# Reading an antibody interface with an Immunity 22 family protein

Target, an Immunity 22 family protein: MAMEVSHIWIGVFASSAFEDYFMEHYGDDEAPINRFAEEQGEVFYDHDWIEISYLDDSEASDIRSFVAEHSYSENYLDAVCERAVALRVDRINVFVIADKNEFDNPRSVTGTNYRLEYLGEFNCFT

Starting antibody Fv: VH: EVQLVESGGGLMRPGGSLKLSCAASGFTFSNYYMSWVRQTPEKRLEWVAYISWFGKDIYYADTEKGRFTISRDNAKNTLYLQLSSLKIEDTAMYYCVREGYDRKGRYYWGQGTSVTVSS VL: DIKMTQSPSSMYASLGERVTFTCKASQDIKNFLSWFQQRPGKSPKTLIYRASRLTDGVPSRFSGSGSGQDYSLTISSLEYEDMGVYFCLQKFKLPKTFGGGTKLELK

Predicted structure:
């Protein structure tokens, strides 16, 4: 059993914003990138770097219910919920988890149709 | 556990059409990009197409432009590939692939469905 | 399209031997490279992503290295279950493209 450290974000996204924010853009001779990676200070992105869950914004859910559906969530569920309470976030429709080494300076961001809160680092036993 | 089960393959003549399906289970289907990859009789792997979570981002390899259509039905947890104007070189095992990260692996592959195009 | 060239096309090796396969891209692919193993009669399985990162559940005898245009997969001590074909895949530019494969056979 290996212990790995993961970054976790939670958020609320309008349905019109989700794919535009997370989908990759490929250009001639350039590595793929998306708005998410740009706002996290990265210059490259591959959807194979992260695990993302989305519900339509009309179906936004309480954090515990939504996060509990993810692999190894028993390792981080309580800690995620505690940090979300501290940030006054109680309903979400986006959950993002990535290996610590995939992002150097993760952060919270807000735009017109979305809010994405970085919760910090969490242990994940694999 | 992740399961991807392809179906709809068969023996076809050139110019024919087939619709391949991939039934997904054991994960939240709409959370993943899905793709089709084929393996030729010479055992070469060829990436065919991908489709994003809700279909806003779709890309086809150039050799399949205009003849193949990828689609998904998230309510039915099913990925599709419509093959049209089939050519002998489309003969291959067609694999359904879940792209993206999880803690158990990157690309989950189905067992494949065989398409044979011959005169 | 980015061409991926794998060498050798086939290789014979003995149990316990250290083996290395190479994959060369026609341009810099910024470590957007994955390695897959296909055992006889099976569908491919991911071994390595982002050039050097081992997928969960893959034995530690597998490792990936390289950068730019030149990448390698190494098996530090060959085991019987490692027989099969190994493919690289670049994900830097669409369309995603595979190498031609390296077949690993028991000597």
């Amino acid at each position: 059993m290996a212990m790995e450290v993961s970054h976790i974000w939670i958020g609320v996204f309008a349905s019109s914003a989700f794919e535009d924010y997370f989908m990759e853009h490929y250009g001639d001779d350039e590595a793929p990138i998306n708005r998410f990676a740009e706002e996290q200070g990265e210059v490259f992105y591959d959807h194979d770097w992260i695990e993302i869950s989305y519900l339509d914004d009309s179906e936004a859910s309480d954090i515990r219910s939504f996060v509990a559906e993810h692999s190894y969530s028993e390792n981080y569920l309580d800690a995620v919920c505690e940090r979300a309470v501290a940030l006054r976030v109680d309903r979400i429709n986006v959950f993002v988890i990535a290996d610590k080494n995939e992002f150097d300076n993760p952060r919270s961001v807000t735009g017109t149709n979305y809010r994405l809160e970085y919760l910090g680092e969490f242990n994940c036993f694999t | 556990e992740v399961q991807l089960v392809e179906s709809g393959g068969g023996l076809m003549r050139p110019g024919g059409s087939l619709k391949l399906s991939c039934a997904a289970s054991g994960f939240t289907f709409s959370n993943y990009y899905m793709s089709w990859v084929r393996q030729t009789p010479e055992k070469r792997l060829e990436w065919v197409a991908y489709i994003s979570w809700f279909g806003k981002d779709i890309y086809y390899a150039d050799t399949e432009k205009g003849r193949f259509t990828i689609s998904r039905d998230n309510a039915k947890n099913t990925l599709y590939l419509q093959l049209s104007s089939l050519k002998i070189e489309d003969t291959a095992m067609y694999y359904c692939v879940r792209e993206g990260y999880d803690r158990k692996g990157r690309y989950y592959w189905g067992q494949g469905t065989s398409v044979t195009v011959s005169s | 399209d980015i061409k991926m060239t794998q060498s050798p096309s086939s290789m014979y090796a003995s149990l316990g031997e250290r083996v290395t396969f190479t994959c060369k891209a026609s341009q810099d692919i910024k470590n957007f490279l994955s390695w897959f193993q296909q055992r006889p009669g099976k569908s491919p399985k991911t071994l390595i992503y982002r050039a050097s990162r081992l997928t969960d559940g893959v034995p530690s005898r597998f490792s990936g290295s390289g950068s730019g245009q030149d990448y390698s997969l190494t098996i530090s001590s060959l085991e019987y279950e490692d027989m099969g074909v190994y493919f690289c895949l670049q994900k830097f530019k669409l369309p995603k493209t595979f190498g031609g494969g390296t077949k690993l056979e028991l000597k």

Binder residues carry the prefix H: or L: for the heavy or light chain, while target residues have none. Numbering is sequential along each chain. All structures and outcomes were computed, and none was tested experimentally.

The site was strongly acidic, with hydrophobic patches among the charges. CDR-H2 covered F18, E19, F22 and M23. CDR-H3 lay along H47 to E51 and reached E4 and D99. The light chain met the loops around D29 and D46, as well as E102. Each round made replacements in the best design so far, called the current lead.

## Round 1: H:R103A

With H:R103A, binding was predicted to be poorer than in the starting design. Arginine had formed salt bridges with E4 and D99 and rested against Y72 and C124. Alanine kept only Y72, suggesting that this acidic spot needed a long, positive side chain.

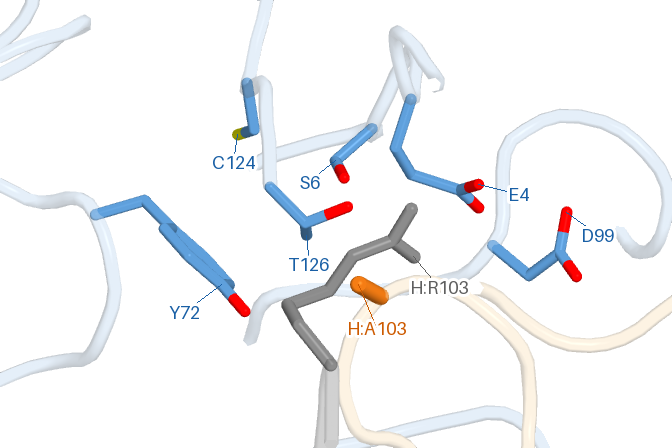
H:R103A, with the old side chain gray, the new one orange, and target residues including E4, Y72 and D99 blue. Only one of the repeated predictions is pictured each time, with dashes for its possible hydrogen bonds; only those that persist from model to model count as bonds in the text.

## Round 2: L:Y49I

The L:Y49I variant was a stronger predicted binder than the starting design and became the current lead. This framework tyrosine had only grazed E102, whereas isoleucine settled against W49. L:R50 gained a salt bridge to D46, although some heavy-chain contacts with H47 and D48 disappeared. The smaller hydrophobic side chain may have let the interface seat differently.

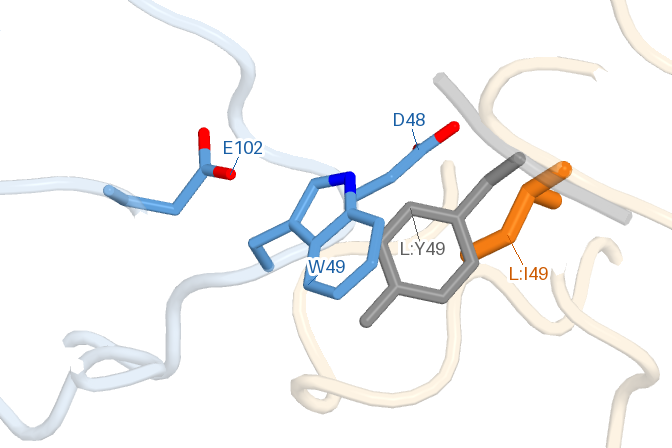
L:Y49I beside target D48, W49 and E102.

## Round 3: H:G55S + H:Y101F

For this binder, H:G55S + H:Y101F helped predicted binding, and both replacements joined L:Y49I in the current lead. H:Y101 had by then shifted to hydrogen-bond with E24 and Y45. Phenylalanine, lacking the hydroxyl, gave up those bonds, stayed against H47 and I52, and gained a backbone-to-backbone hydrogen bond with H47. In CDR-H2, serine brushed E19 just as glycine had. The contacts pointed toward CDR-H3, but neither replacement was tested alone.

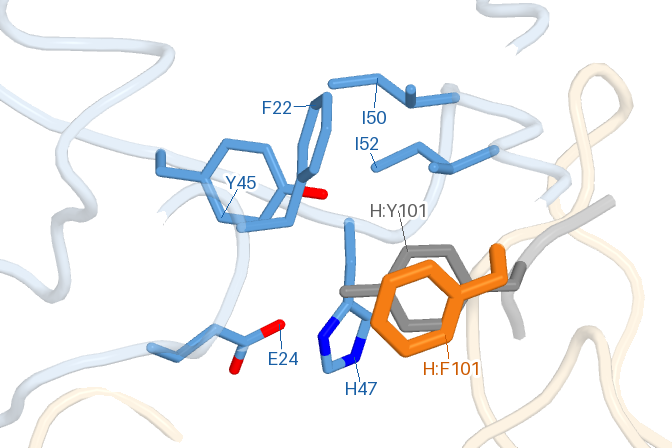
H:Y101F among target E24, Y45, H47 and I52.

## Round 4: H:G100R + L:R50S

When H:G100R + L:R50S was made, binding was expected to be poorer than in the current lead. In CDR-L2, serine traded the salt bridges with D46 and E102 for a hydrogen bond to W49. The new CDR-H3 arginine bonded to H47, which glycine had scarcely reached, but the loop lost its backbone bonds to H47 and I50. Either loss could have mattered.

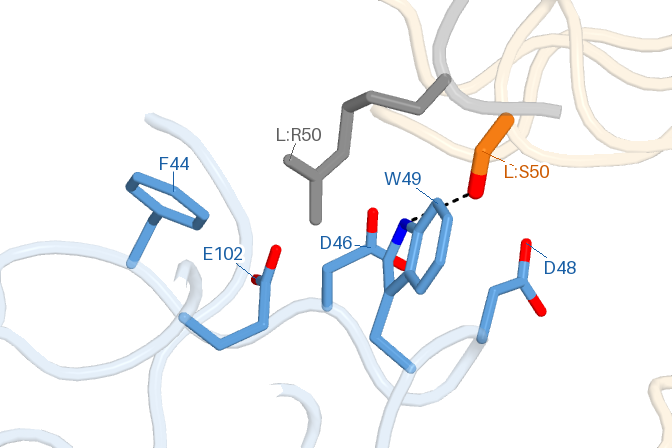
L:R50S with target F44, D46, W49 and E102.

## Round 5: H:Y33F + H:K56G

Set against the current lead, H:Y33F + H:K56G was modelled as a much weaker binder. Glycine removed the CDR-H2 salt bridge to D20 and most of the contact with E19. In CDR-H1, tyrosine had skimmed M23 and E24, and phenylalanine found no steady partner. The lost charge pair was a plausible cause, though it was not isolated.

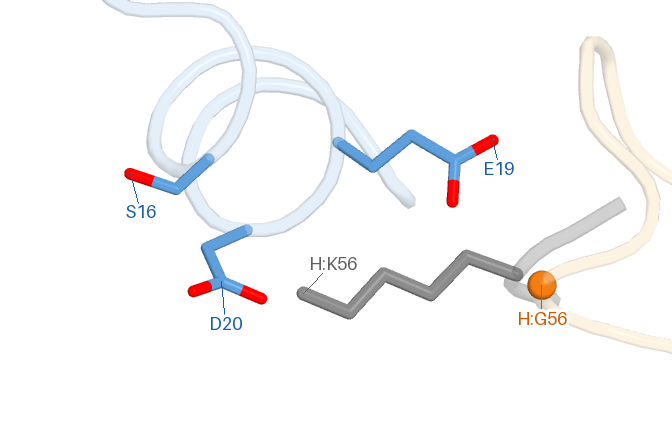
H:K56G near target S16, E19 and D20.

## Round 6: H:Y33F + L:R50N

H:Y33F + L:R50N hindered predicted binding. This time H:F33 leaned on M23 and H47. Asparagine lay against W49 but replaced neither of the L:R50 salt bridges to D46 and E102, and H:R103 switched its pairing from E4 to E51. The new hydrophobic contact apparently did not compensate.

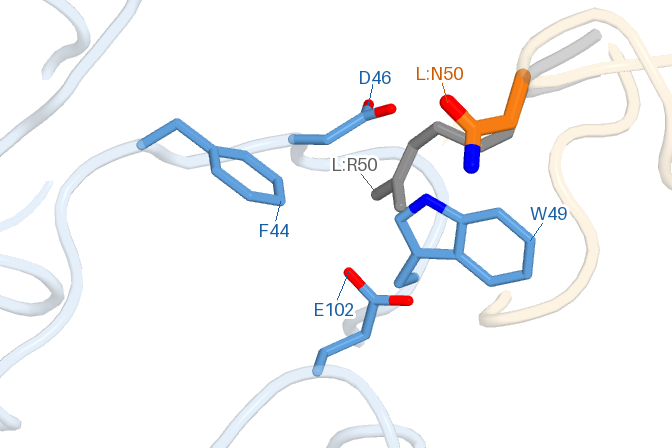
L:R50N alongside target F44, D46, W49 and E102.

## Round 7: L:R50T

With L:R50T alone, binding was computed to be poorer. Threonine only grazed W49, leaving arginine's contacts with F44, D46 and E102 unmade. Serine, asparagine and threonine are all short and neutral, so the variants at this position together suggested a need for reach and positive charge.

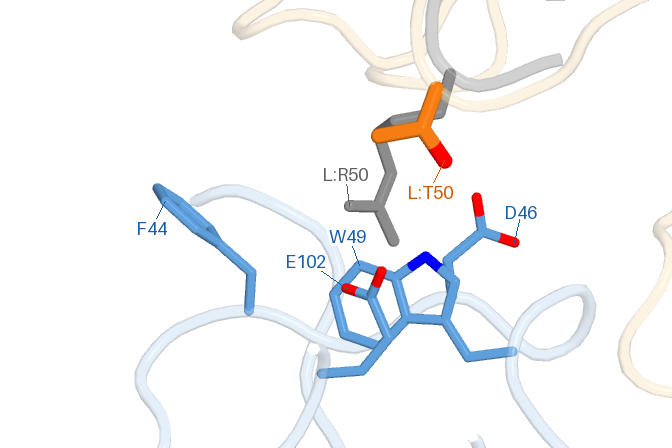
L:R50T facing target F44, D46, W49 and E102.

## Round 8: H:D102P + L:L94K

The H:D102P + L:L94K variant was a far weaker predicted binder than the current lead. Proline touched E51 but lost aspartate's backbone bond with I50, and neighbouring H:F101 let go of H47. Proline restricts the backbone and has no amide hydrogen to donate, which may have disrupted the loop's pairing. In CDR-L3, lysine retained leucine's contact with Y26, though it could still have contributed to the decline.

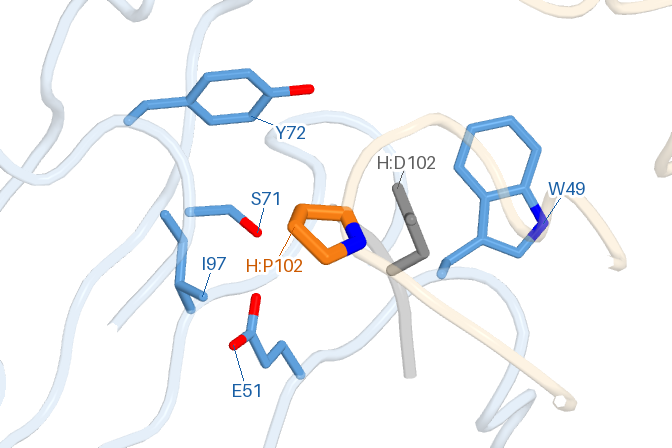
H:D102P near target W49, E51 and Y72, with the old binder laid onto the new pose.

## Round 9: H:W53R + H:R103H

For this binder, H:W53R + H:R103H greatly hindered modelled binding. The CDR-H2 tryptophan had covered F18, E19, F22 and M23, while arginine made only glancing contacts. H:H103 bonded to E51 and stayed against Y72 and I97, but lost the salt bridges to E4 and D99. A charge on a hydrophobic patch and a mostly neutral ring in an acidic pocket were probably both poor matches.

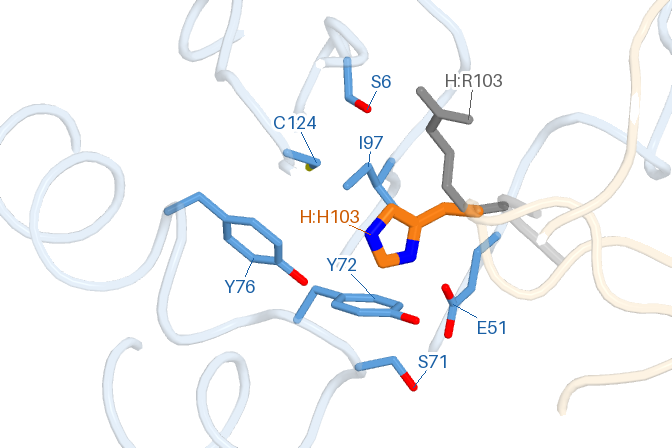
H:R103H among target S6, E51, Y72 and I97.

## Round 10: H:R103K + L:F92Y

Once H:R103K + L:F92Y was made, predicted binding was poorer. Lysine preserved the E4 and D99 salt bridges, yet lost the hydrogen bonds to E51 and the V5 backbone, along with contact with S71 and Y72. In CDR-L3, tyrosine stayed on E30, A31 and P32 but left D29. Arginine's broad, flat tip may have offered more than charge, although the paired replacement left this uncertain.

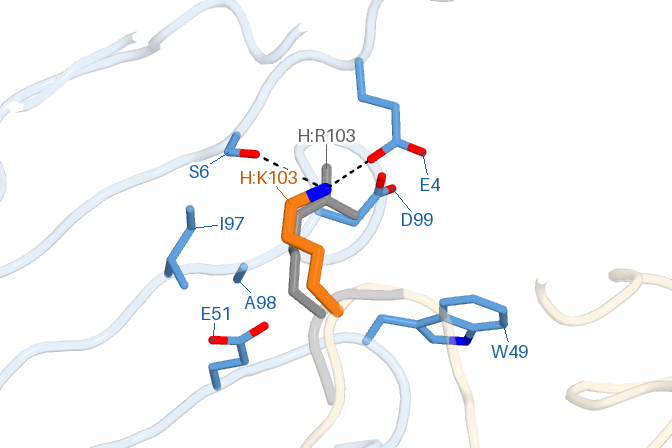
H:R103K with target E4, S6, E51, I97 and D99.

## Round 11: H:Y50F + H:Y107H

Compared with the current lead, H:Y50F + H:Y107H was predicted to be a much weaker binder. Local contacts did not explain this: histidine kept tyrosine's hydrogen bond to D48, and H:F50 in CDR-H2 met Y26 more fully than before. Elsewhere, backbone bonds from H:F54 to E19 and from H:D102 to I50 vanished, hinting at a wider shift.

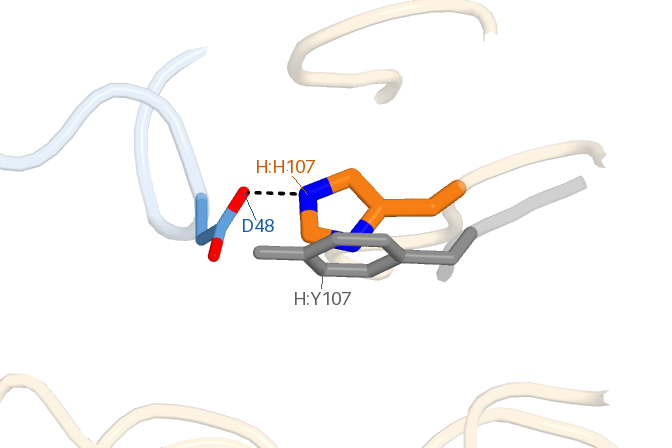
H:Y107H beside target D48.

## Round 12: H:D102T

H:D102T hindered computed binding. Aspartate had sat near the similarly charged E51, so a neutral residue might have seemed attractive. Threonine, however, only skimmed H47 to E51 and lost the backbone bond with I50. Holding the loop in place appeared to matter more than relieving the repulsion.

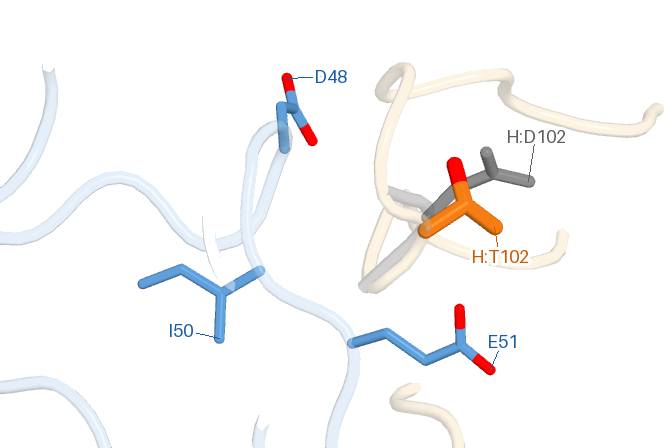
H:D102T next to target D48, I50 and E51.

## Round 13: H:G105L + L:F32W

With H:G105L + L:F32W, binding was expected to be far poorer. In CDR-L1, tryptophan kept phenylalanine's partners and added Y45. In CDR-H3, glycine had brushed D48 and W49, whereas leucine made no lasting contact. H:F101 slid from H47 and I52 to D48 and W49, and H:D102 lost its bond with I50. Losing the flexible glycine may have reshaped the loop, or the larger ring may have displaced it.

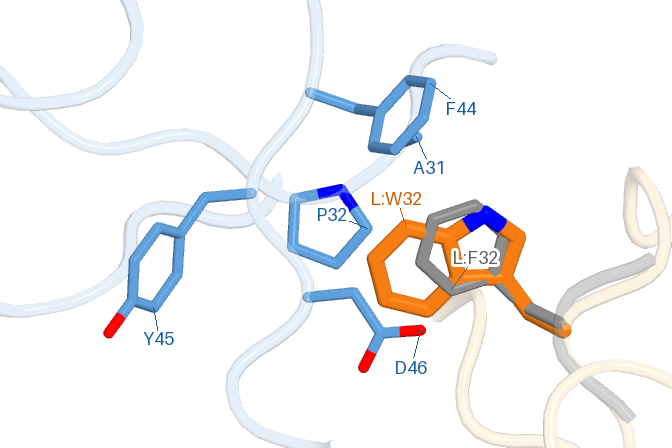
L:F32W against target A31, P32, F44, Y45 and D46.

## Round 14: L:F32L

The L:F32L variant was predicted to bind about as well as the current lead, which was retained. Leucine kept P32 and D46 but no longer reached A31 or F44. A smaller hydrophobic side chain seemed sufficient here.

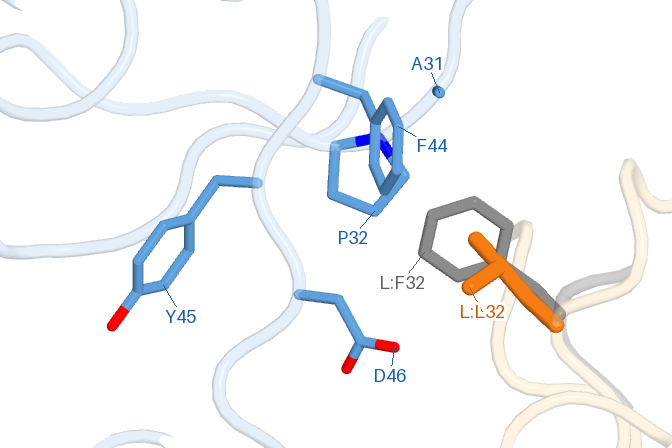
L:F32L near target A31, P32, F44 and D46.

## Round 15: H:S52G + H:R103E

For this binder, H:S52G + H:R103E severely hindered predicted binding. The variant could not be placed reliably on the target, so its contacts were unknown. Glycine removed the CDR-H2 hydroxyl that had bonded to E19, and glutamate would probably have been repelled by arginine's former partners, E4 and D99.

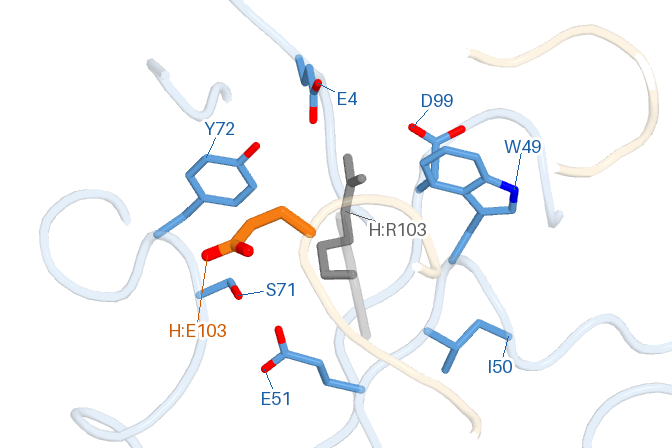
H:R103E near target E4, E51 and D99, with the variant laid onto the earlier design's pose.

## The final design

The best design was the lead from round 3, carrying L:Y49I + H:G55S + H:Y101F. Its interface was modelled with confidence, and its predicted binding was far better than at the start.

Final sequence: VH: EVQLVESGGGLMRPGGSLKLSCAASGFTFSNYYMSWVRQTPEKRLEWVAYISWFSKDIYYADTEKGRFTISRDNAKNTLYLQLSSLKIEDTAMYYCVREGFDRKGRYYWGQGTSVTVSS VL: DIKMTQSPSSMYASLGERVTFTCKASQDIKNFLSWFQQRPGKSPKTLIIRASRLTDGVPSRFSGSGSGQDYSLTISSLEYEDMGVYFCLQKFKLPKTFGGGTKLELK

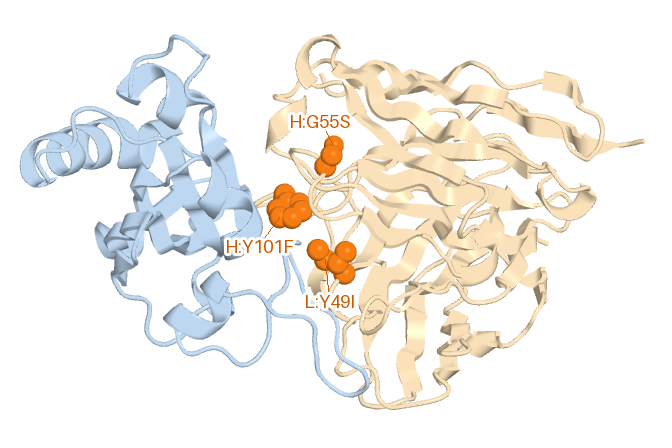
The final complex, with the target pale blue, the binder pale orange, and side chains that differ from the start as orange spheres.

## What this target wants from a binder

The predictions favored long, positive side chains facing the acidic clusters, above all H:R103 at E4 and D99, and L:R50 at D46 and E102. Paired replacements gave less direct support for lysine at H:56 beside D20, and for a large aromatic at H:53 over F18, F22 and M23.

They also favored a compact hydrophobic residue at L:49 against W49, and a CDR-H3 whose backbone paired with H47 and I50. The best design achieved this with H:F101, introduced together with H:S55, and with H:D102. At L:32, either phenylalanine or leucine served.

The predictions argued against shortening, neutralizing or reversing the key positive charges, and against disturbing CDR-H3, where variants containing proline or bulky substitutes for glycine all fared worse. A new local contact was a poor guide when salt bridges or backbone bonds were lost elsewhere.